Redesigning a minibinder against a bacterial heavy-metal-associated domain protein

The target was a bacterial heavy-metal-associated domain protein: MQTLELKIDGMTCGGCVNSVSRVLKAQAGVDDAQVELGRAVIRFDPAVTDAGKLRAAVEDAGYAVI

The starting minibinder was: SMEDDIKDFEDSVKELEDAVNKAEKKIEPESPKLKLFIKIFREDIKELKSEIEELKKLVKNGDPDAKKKAREVEDAVPDIRERLRRFKKRHFNQ

Structure prediction before any mutation:
Amino acid sequence: MQTLELKIDGMTCGGCVNSVSRVLKAQAGVDDAQVELGRAVIRFDPAVTDAGKLRAAVEDAGYAVI
Amino acid sequence: SMEDDIKDFEDSVKELEDAVNKAEKKIEPESPKLKLFIKIFREDIKELKSEIEELKKLVKNGDPDAKKKAREVEDAVPDIRERLRRFKKRHFNQ
Repeated sequence: MQTLELKIDGMTCGGCVNSVSRVLKAQAGVDDAQVELGRAVIRFDPAVTDAGKLRAAVEDAGYAVI
Repeated sequence: SMEDDIKDFEDSVKELEDAVNKAEKKIEPESPKLKLFIKIFREDIKELKSEIEELKKLVKNGDPDAKKKAREVEDAVPDIRERLRRFKKRHFNQ
């Protein structure tokens, strides 16, 4: 397991936290995702996914990853 | 006025809902990933509607928290609009 921290621009409402959490937890290889305003900390299996794929998933949902 | 602001918020929600419906129609390929993102947009809009209903109650009751709630709703609308714009650009080359 590895840990990734994402900084996410445009997260100014509480609903965004739930939405980002749902997106990340739906990704293969994600064990846990702790999301708060502007930040997500993800624990994942590097044999299944990687930091680039997880960033892309958040961007695919319409968020800007810093 | 708060009543005018509430009407503007409701108009914005309808616009966002119509935009999500249009985006969903463009997801012609059977893609569970894109359908998931559409579902998330619909959930965000549903939450926004609920926040507007709470705002209506605060205004009716003369609750001083109405102004704070109105500001939160006002901020949430452009966030969802920009996210939907980025989603469409990323997936539909708009």

All structures and effects on binding were predicted by computer rather than measured.

The first mutant was p.Leu36Phe/p.Lys46Asp, both in the binder's second helix. Leu36 had only grazed target Ala26, and Lys46 had made no lasting contact. The pair appeared to improve predicted binding greatly, and the mutant became the incumbent, the design to build on and beat. Phe36 lay against target Val23 and Ala26, while Asp46 stayed out of contact. The larger ring probably reached a nonpolar patch that leucine could not cover, although the replacements were not tested separately.

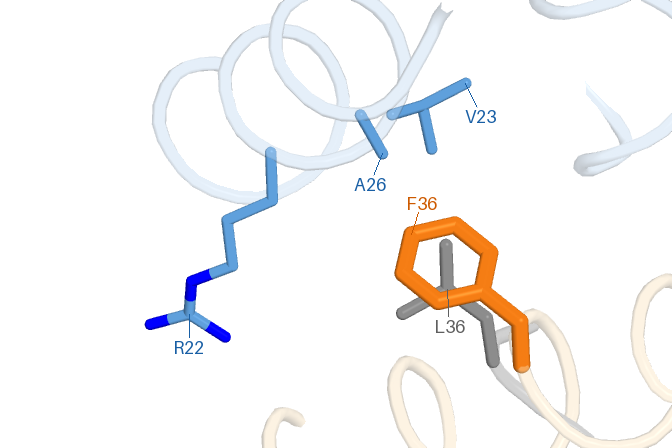
Replacement p.Leu36Phe, with the old side chain gray, the new one orange, and target Arg22, Val23 and Ala26 blue. Dashes in these pictures mark polar contacts in a single prediction; some don't hold up in repeat predictions, and the text doesn't count them.

Next came p.Phe37Leu/p.Ile40Leu, in the same helix. Phe37 had touched target Val23, Asp60 and Ala61, and Ile40 target Ser19 and Arg22. Predicted binding moved upward, making this the incumbent. Leu37 kept Asp60 and Ala61, Leu40 kept Arg22, and binder Lys39 now sat near the like charge of Arg22. These contacts did not explain the gain.

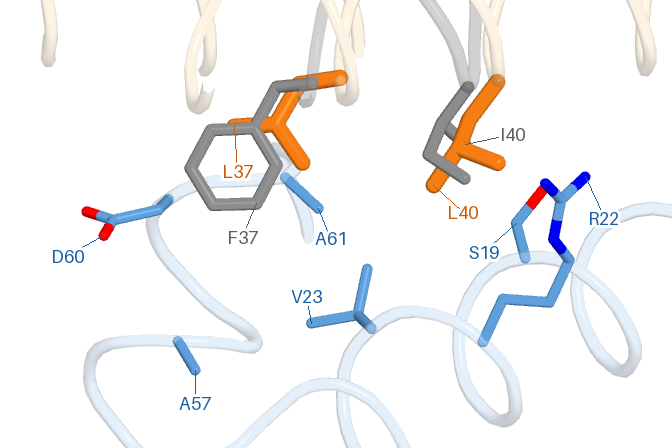
Replacements p.Phe37Leu/p.Ile40Leu with target Ser19, Arg22, Val23, Asp60 and Ala61.

Mutant p.Leu37Pro/p.Arg90Tyr changed the leucine resting on target Asp60 and Ala61 and a third-helix arginine that formed salt bridges with target Glu59 and Asp60. The expected effect on affinity was severely detrimental, and the incumbent stayed. The binder could not be placed reliably on the target. Proline may have distorted the helix, and tyrosine could not supply arginine's charge.

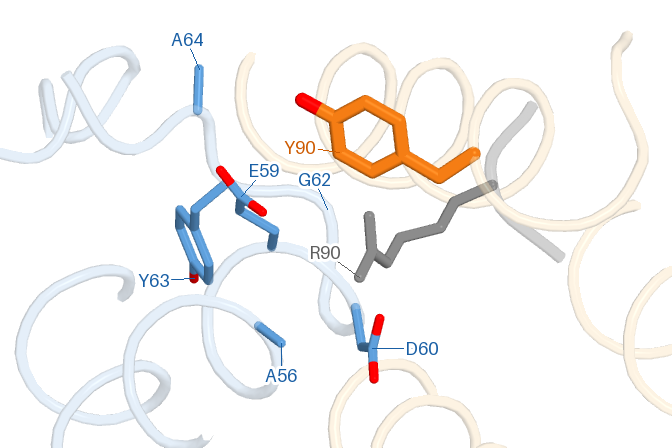
Replacement p.Arg90Tyr with target Ala56, Glu59, Asp60 and their neighbours.

In p.Lys33Ala/p.Leu40Arg, second-helix Lys33 had paired with target Asp60, and Leu40 had leaned on target Arg22. Modelled binding was diminished, and the mutant was dropped. Ala33 lost the salt bridge, while Arg40 touched target Arg22 and Val23, bringing positive charges together. Lost attraction, added repulsion or both could have been responsible.

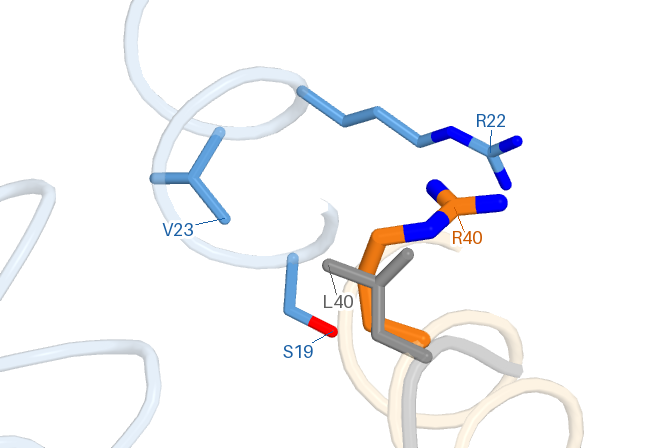
Replacement p.Leu40Arg with target Ser19, Arg22 and Val23.

Mutant p.Phe36Val/p.Asp75Ala/p.Arg86Lys followed. In the incumbent, Phe36 covered target Arg22 and Val23; on the third helix, Asp75 brushed target Thr12 and Arg86 lay across target Gly62 and Ala64. The combination was a large loss for predicted binding and was discarded. Val36 fell out of contact, Lys86 kept only Gly62, and Ala75 still brushed Thr12. The shorter side chains at 36 and 86 probably lacked the necessary reach.

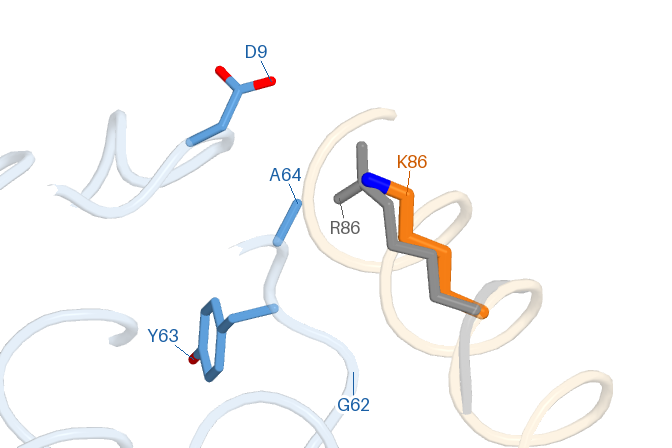
Replacement p.Arg86Lys with target Asp9, Gly62, Tyr63 and Ala64.

The third-helix pair p.Asp79Ile/p.Arg83Ala faced the target's loops. Asp79 had hydrogen-bonded to target Thr12, and Arg83 had touched target Gly62 and Tyr63, hydrogen-bonding to the latter. The pair appeared to leave computed binding about the same and was not adopted. Ile79 met target Thr12, Cys13 and Cys16, Ala83 still touched Gly62 and Tyr63, and binder Ala76 settled against Cys13. New packing may have offset the lost hydrogen bonds.

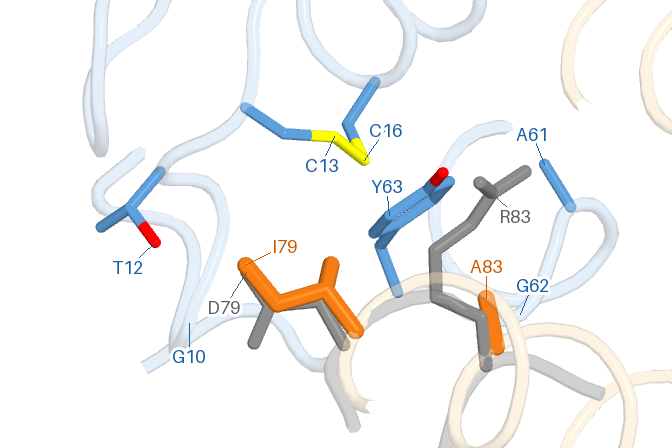
Replacements p.Asp79Ile/p.Arg83Ala with target Thr12, Cys13, Cys16, Gly62 and Tyr63.

In p.Leu37Arg/p.Asp44Thr/p.His91Arg, Leu37 had rested on target Asp60 and Ala61, second-helix Asp44 had hydrogen-bonded to target Ser19, and third-helix His91 to the backbone of Asp60. Predicted binding moved sharply downward, and the incumbent held. No dependable arrangement of the complex emerged, so the cause stayed uncertain. The long arginines may have fitted poorly around Asp60 despite their complementary charge.

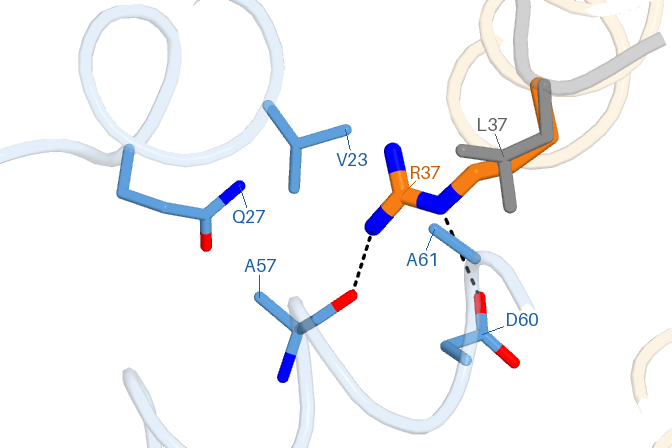
Replacement p.Leu37Arg with target Val23, Gln27, Ala57, Asp60 and Ala61.

Replacement p.Arg90Tyr was then tried alone, changing the arginine paired with target Glu59 and Asp60. Its expected effect on affinity was strongly detrimental, and it was rejected. Tyr90 touched Asp60 and hydrogen-bonded to it, but the salt bridges were gone. A neutral hydrogen bond was apparently a poor substitute for a positive charge at this acidic patch.

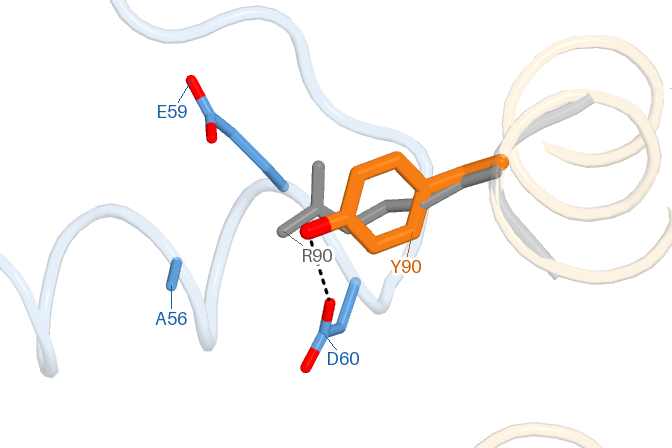
Replacement p.Arg90Tyr with target Ala56, Glu59 and Asp60.

Mutant p.Lys60Asp/p.Glu74Arg/p.Arg83Ala changed binder Lys60 and Glu74, on the second and third helices and without stable target contacts, along with the arginine against target Gly62 and Tyr63. Modelled binding was roughly preserved, and the incumbent remained. Binder positions 60 and 74 stayed out of contact, Ala83 kept the packing without the hydrogen bond, and binder Ala76 again met target Cys13. The charge reversals probably mattered little because neither engaged the target.

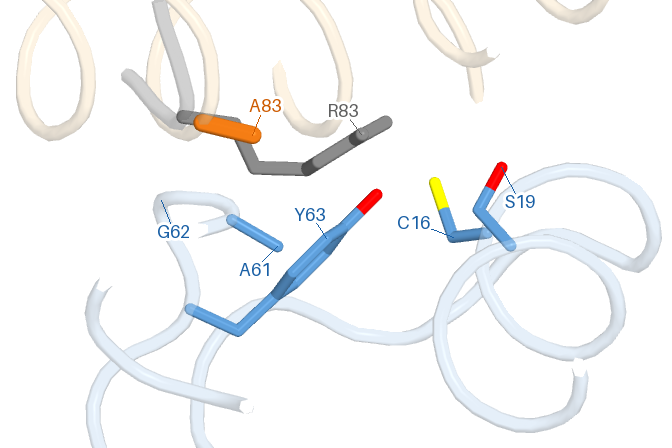
Replacement p.Arg83Ala with target Cys16, Ser19, Ala61, Gly62 and Tyr63.

In p.Phe36Lys/p.Asp75Gln/p.Ala76Val, Phe36 had covered target Arg22 and Val23, while Asp75 and Ala76 had skimmed target Thr12 and Cys13, respectively. The set was a loss for predicted binding and was not kept. Lys36 disengaged, Gln75 remained marginal, and Val76 pressed against Cys13. Binder Arg83 gained a hydrogen bond to the backbone of target Ala61, but binder Asp79 lost its packing against Thr12. As with valine at 36, removal of the ring was a plausible but unisolated cause.

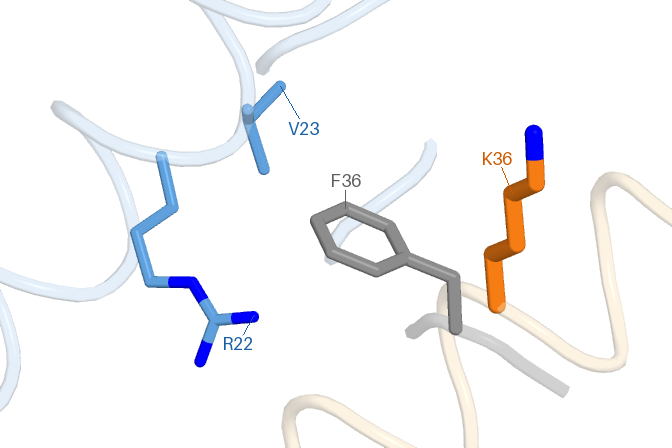
Replacement p.Phe36Lys with target Arg22 and Val23.

Next, p.Arg83Ala alone removed the arginine that touched target Gly62 and hydrogen-bonded to target Tyr63. It appeared to have essentially no effect on computed binding, so the incumbent stood. Ala83 still touched both residues, while binder Phe36 gained target Ala26 and binder Ala76 gained target Cys13. The hydrogen bond seemed dispensable, or was repaid by closer packing elsewhere.

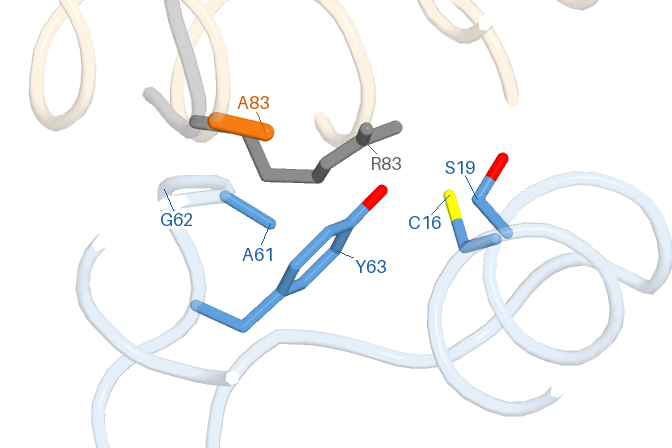
Replacement p.Arg83Ala with target Ala61, Gly62, Tyr63 and nearby residues.

Replacement p.Arg83Asp changed the same arginine beside target Gly62 and Tyr63. Predicted binding went steeply downward, and the mutant was set aside. There was no trustworthy bound structure to inspect. Since alanine had been tolerated, the likely problem was the arrival of aspartate, whose negative charge is costly to shield from water.

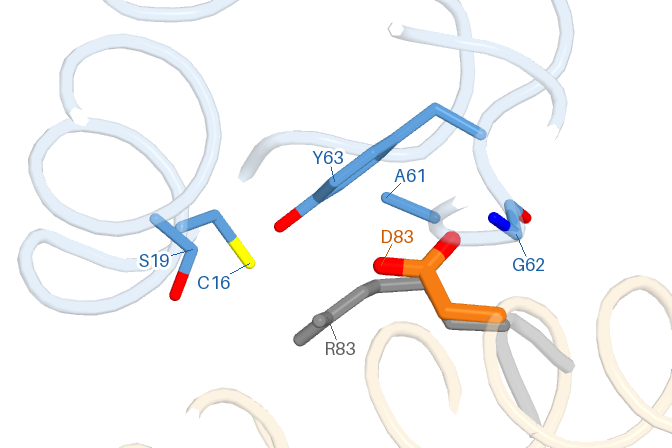
Replacement p.Arg83Asp, laid onto the incumbent's pose, with target Ala61, Gly62 and Tyr63.

In p.Lys39Arg/p.His91Leu, second-helix Lys39 had sat near target Arg22, and His91 had rested on target Asp60 and hydrogen-bonded to its backbone. The expected effect on affinity was highly detrimental, and neither replacement was kept. Arg39 retained the like-charge pairing, and Leu91 left the interface. The lost histidine contact was the likelier cause, apparently outweighing gains such as a hydrogen bond from binder Arg90 to the backbone of target Glu59.

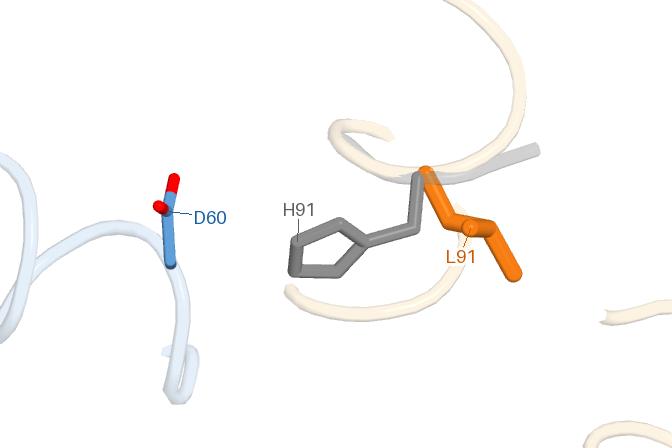
Replacement p.His91Leu with target Asp60.

Mutant p.Arg42Lys/p.Pro78Arg/p.Arg83Ala altered second-helix Arg42 and third-helix Pro78, neither in regular contact with the target, and the arginine against target Gly62 and Tyr63. Modelled binding was enhanced, and all three replacements entered the incumbent. Lys42 and Arg78 made no lasting contact, and Ala83 kept its packing. Binder Phe36, Ala76 and Asp79 gained target Ala26, Cys13 and Cys16, respectively. Because p.Arg83Ala alone had been neutral, at least one companion probably contributed, perhaps because removing proline steadied the helix.

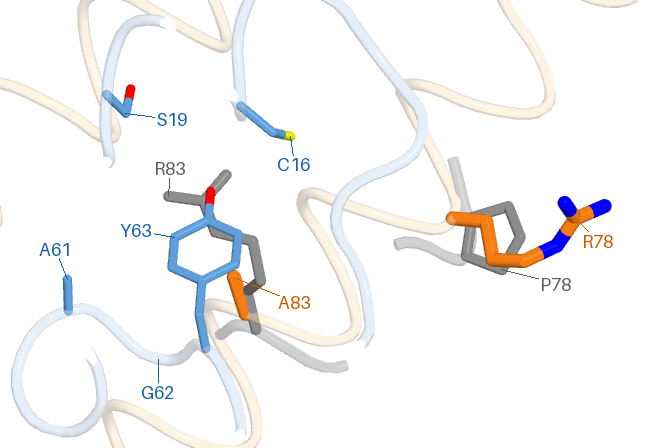
Replacements p.Pro78Arg/p.Arg83Ala with target Cys16, Ser19, Gly62 and Tyr63.

In p.Leu40Glu/p.Arg86Gly, Leu40 had leaned on target Arg22, while Arg86 had covered target Gly62 and Ala64 and by now also paired with target Asp9. This was a heavy loss for predicted binding, and the incumbent stayed. Glu40 formed a salt bridge with Arg22, but Gly86 scarcely reached Gly62, which binder Ala83 also lost. Glycine removed arginine's contacts and may have loosened the helix, possibly masking any benefit from the new bridge.

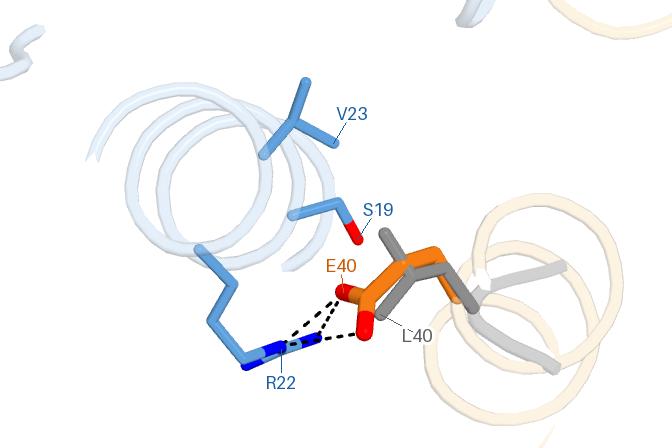
Replacement p.Leu40Glu with target Ser19, Arg22 and Val23.

Replacement p.Asp44Leu changed the second-helix aspartate that hydrogen-bonded to target Ser19. It appeared to improve computed binding and was carried forward. Leu44 gave up that bond and rested on target Gly15, while binder Asp79 lost touch with target Cys16. Glycine leaves a helix surface open, and a nonpolar side chain probably covered it more favorably than a charged one.

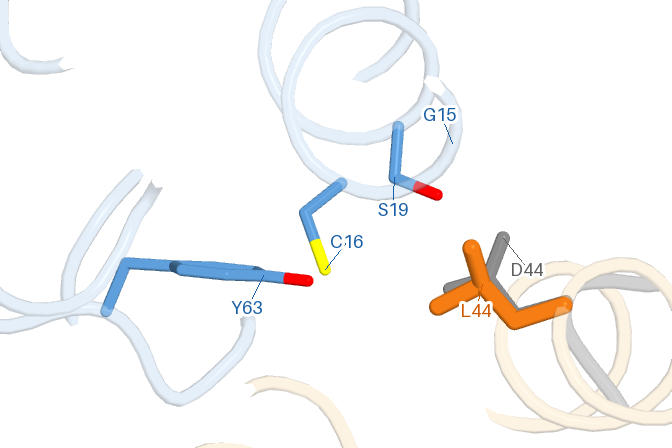
Replacement p.Asp44Leu with target Gly15, Cys16, Ser19 and Tyr63.

Mutant p.Leu44Ser/p.Ala76Trp changed the leucine on target Gly15 and the alanine against target Cys13. Predicted binding turned sharply downward, and the pair was dropped. Ser44 hydrogen-bonded to target Ser19 and the Gly15 backbone, and Trp76 spread over target Cys13, Gly14 and Gly15. These added contacts did not explain the loss; serine may have sacrificed nonpolar cover, or tryptophan may have crowded the loop.

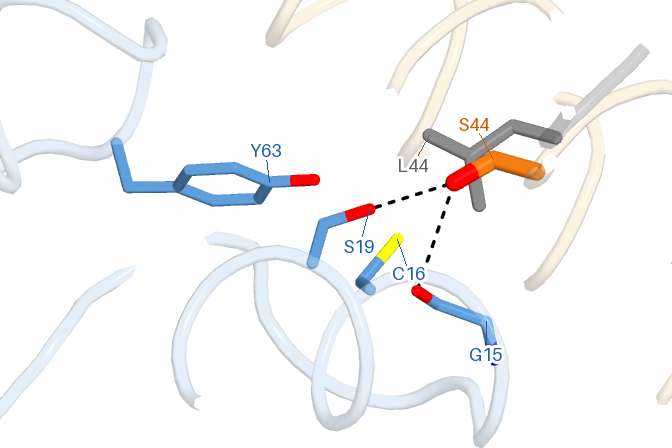
Replacement p.Leu44Ser with target Gly15, Cys16, Ser19 and Tyr63.

In p.Leu40Thr/p.Arg90Lys, Leu40 had touched target Ser19 and Arg22, and Arg90 had bridged target Glu59 and Asp60. Modelled binding was diminished, and the incumbent was retained. Thr40 only grazed Ser19, and Lys90 touched both acids but formed a salt bridge only with Asp60. Either reduction could have accounted for the decline, even though binder Leu44 gained target Cys16 and Ser19.

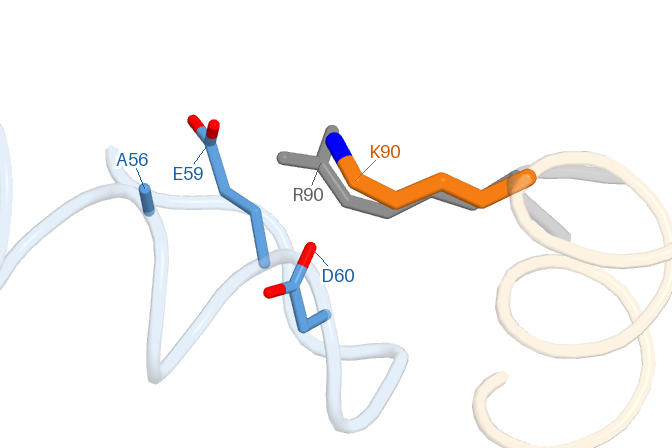
Replacement p.Arg90Lys with target Ala56, Glu59 and Asp60.

The best design overall carried p.Leu36Phe/p.Phe37Leu/p.Ile40Leu/p.Arg42Lys/p.Asp44Leu/p.Lys46Asp/p.Pro78Arg/p.Arg83Ala. It was predicted to bind far better than the start, with a confidently modelled interface.

Its sequence was: SMEDDIKDFEDSVKELEDAVNKAEKKIEPESPKLKFLIKLFKELIDELKSEIEELKKLVKNGDPDAKKKAREVEDAVRDIREALRRFKKRHFNQ

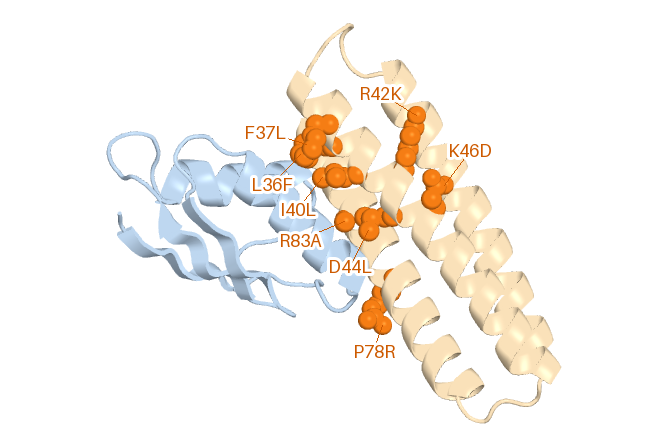
The whole final complex, with the target pale blue, the binder pale orange and side chains that differ from the start as orange spheres.

The predictions favored a binder whose second helix laid nonpolar side chains along the target: an aromatic Phe36 over target Arg22, Val23 and Ala26, Leu37 against target Asp60 and Ala61, Leu40 against target Ser19 and Arg22, and Leu44 on target Gly15. Of these, only the gain from Leu44 was isolated. Around the target's acidic Glu59 and Asp60, they favored charged and polar partners, most clearly binder Arg90, with support for Lys33 and the backbone hydrogen bond from His91. Binder Glu43 paired with target Arg22 but was never varied.

Along the target's loops, the favored design used a long, positive Arg86 to reach target Asp9, Gly62 and Ala64, and small alanines at binder positions 76 and 83. Binder Asp79 and, in the final model, Arg78 hydrogen-bonded to target Thr12, although isoleucine at 79 was tolerated alongside Ala83.

The predictions argued most directly against aspartate at binder position 83 and tyrosine at 90. Combined mutants also cautioned against proline or glycine in the contacting helices, arginine at 37 or 40, tryptophan at 76, and giving up Phe36, Arg86 or His91. Extra contacts alone did not guarantee better predicted binding.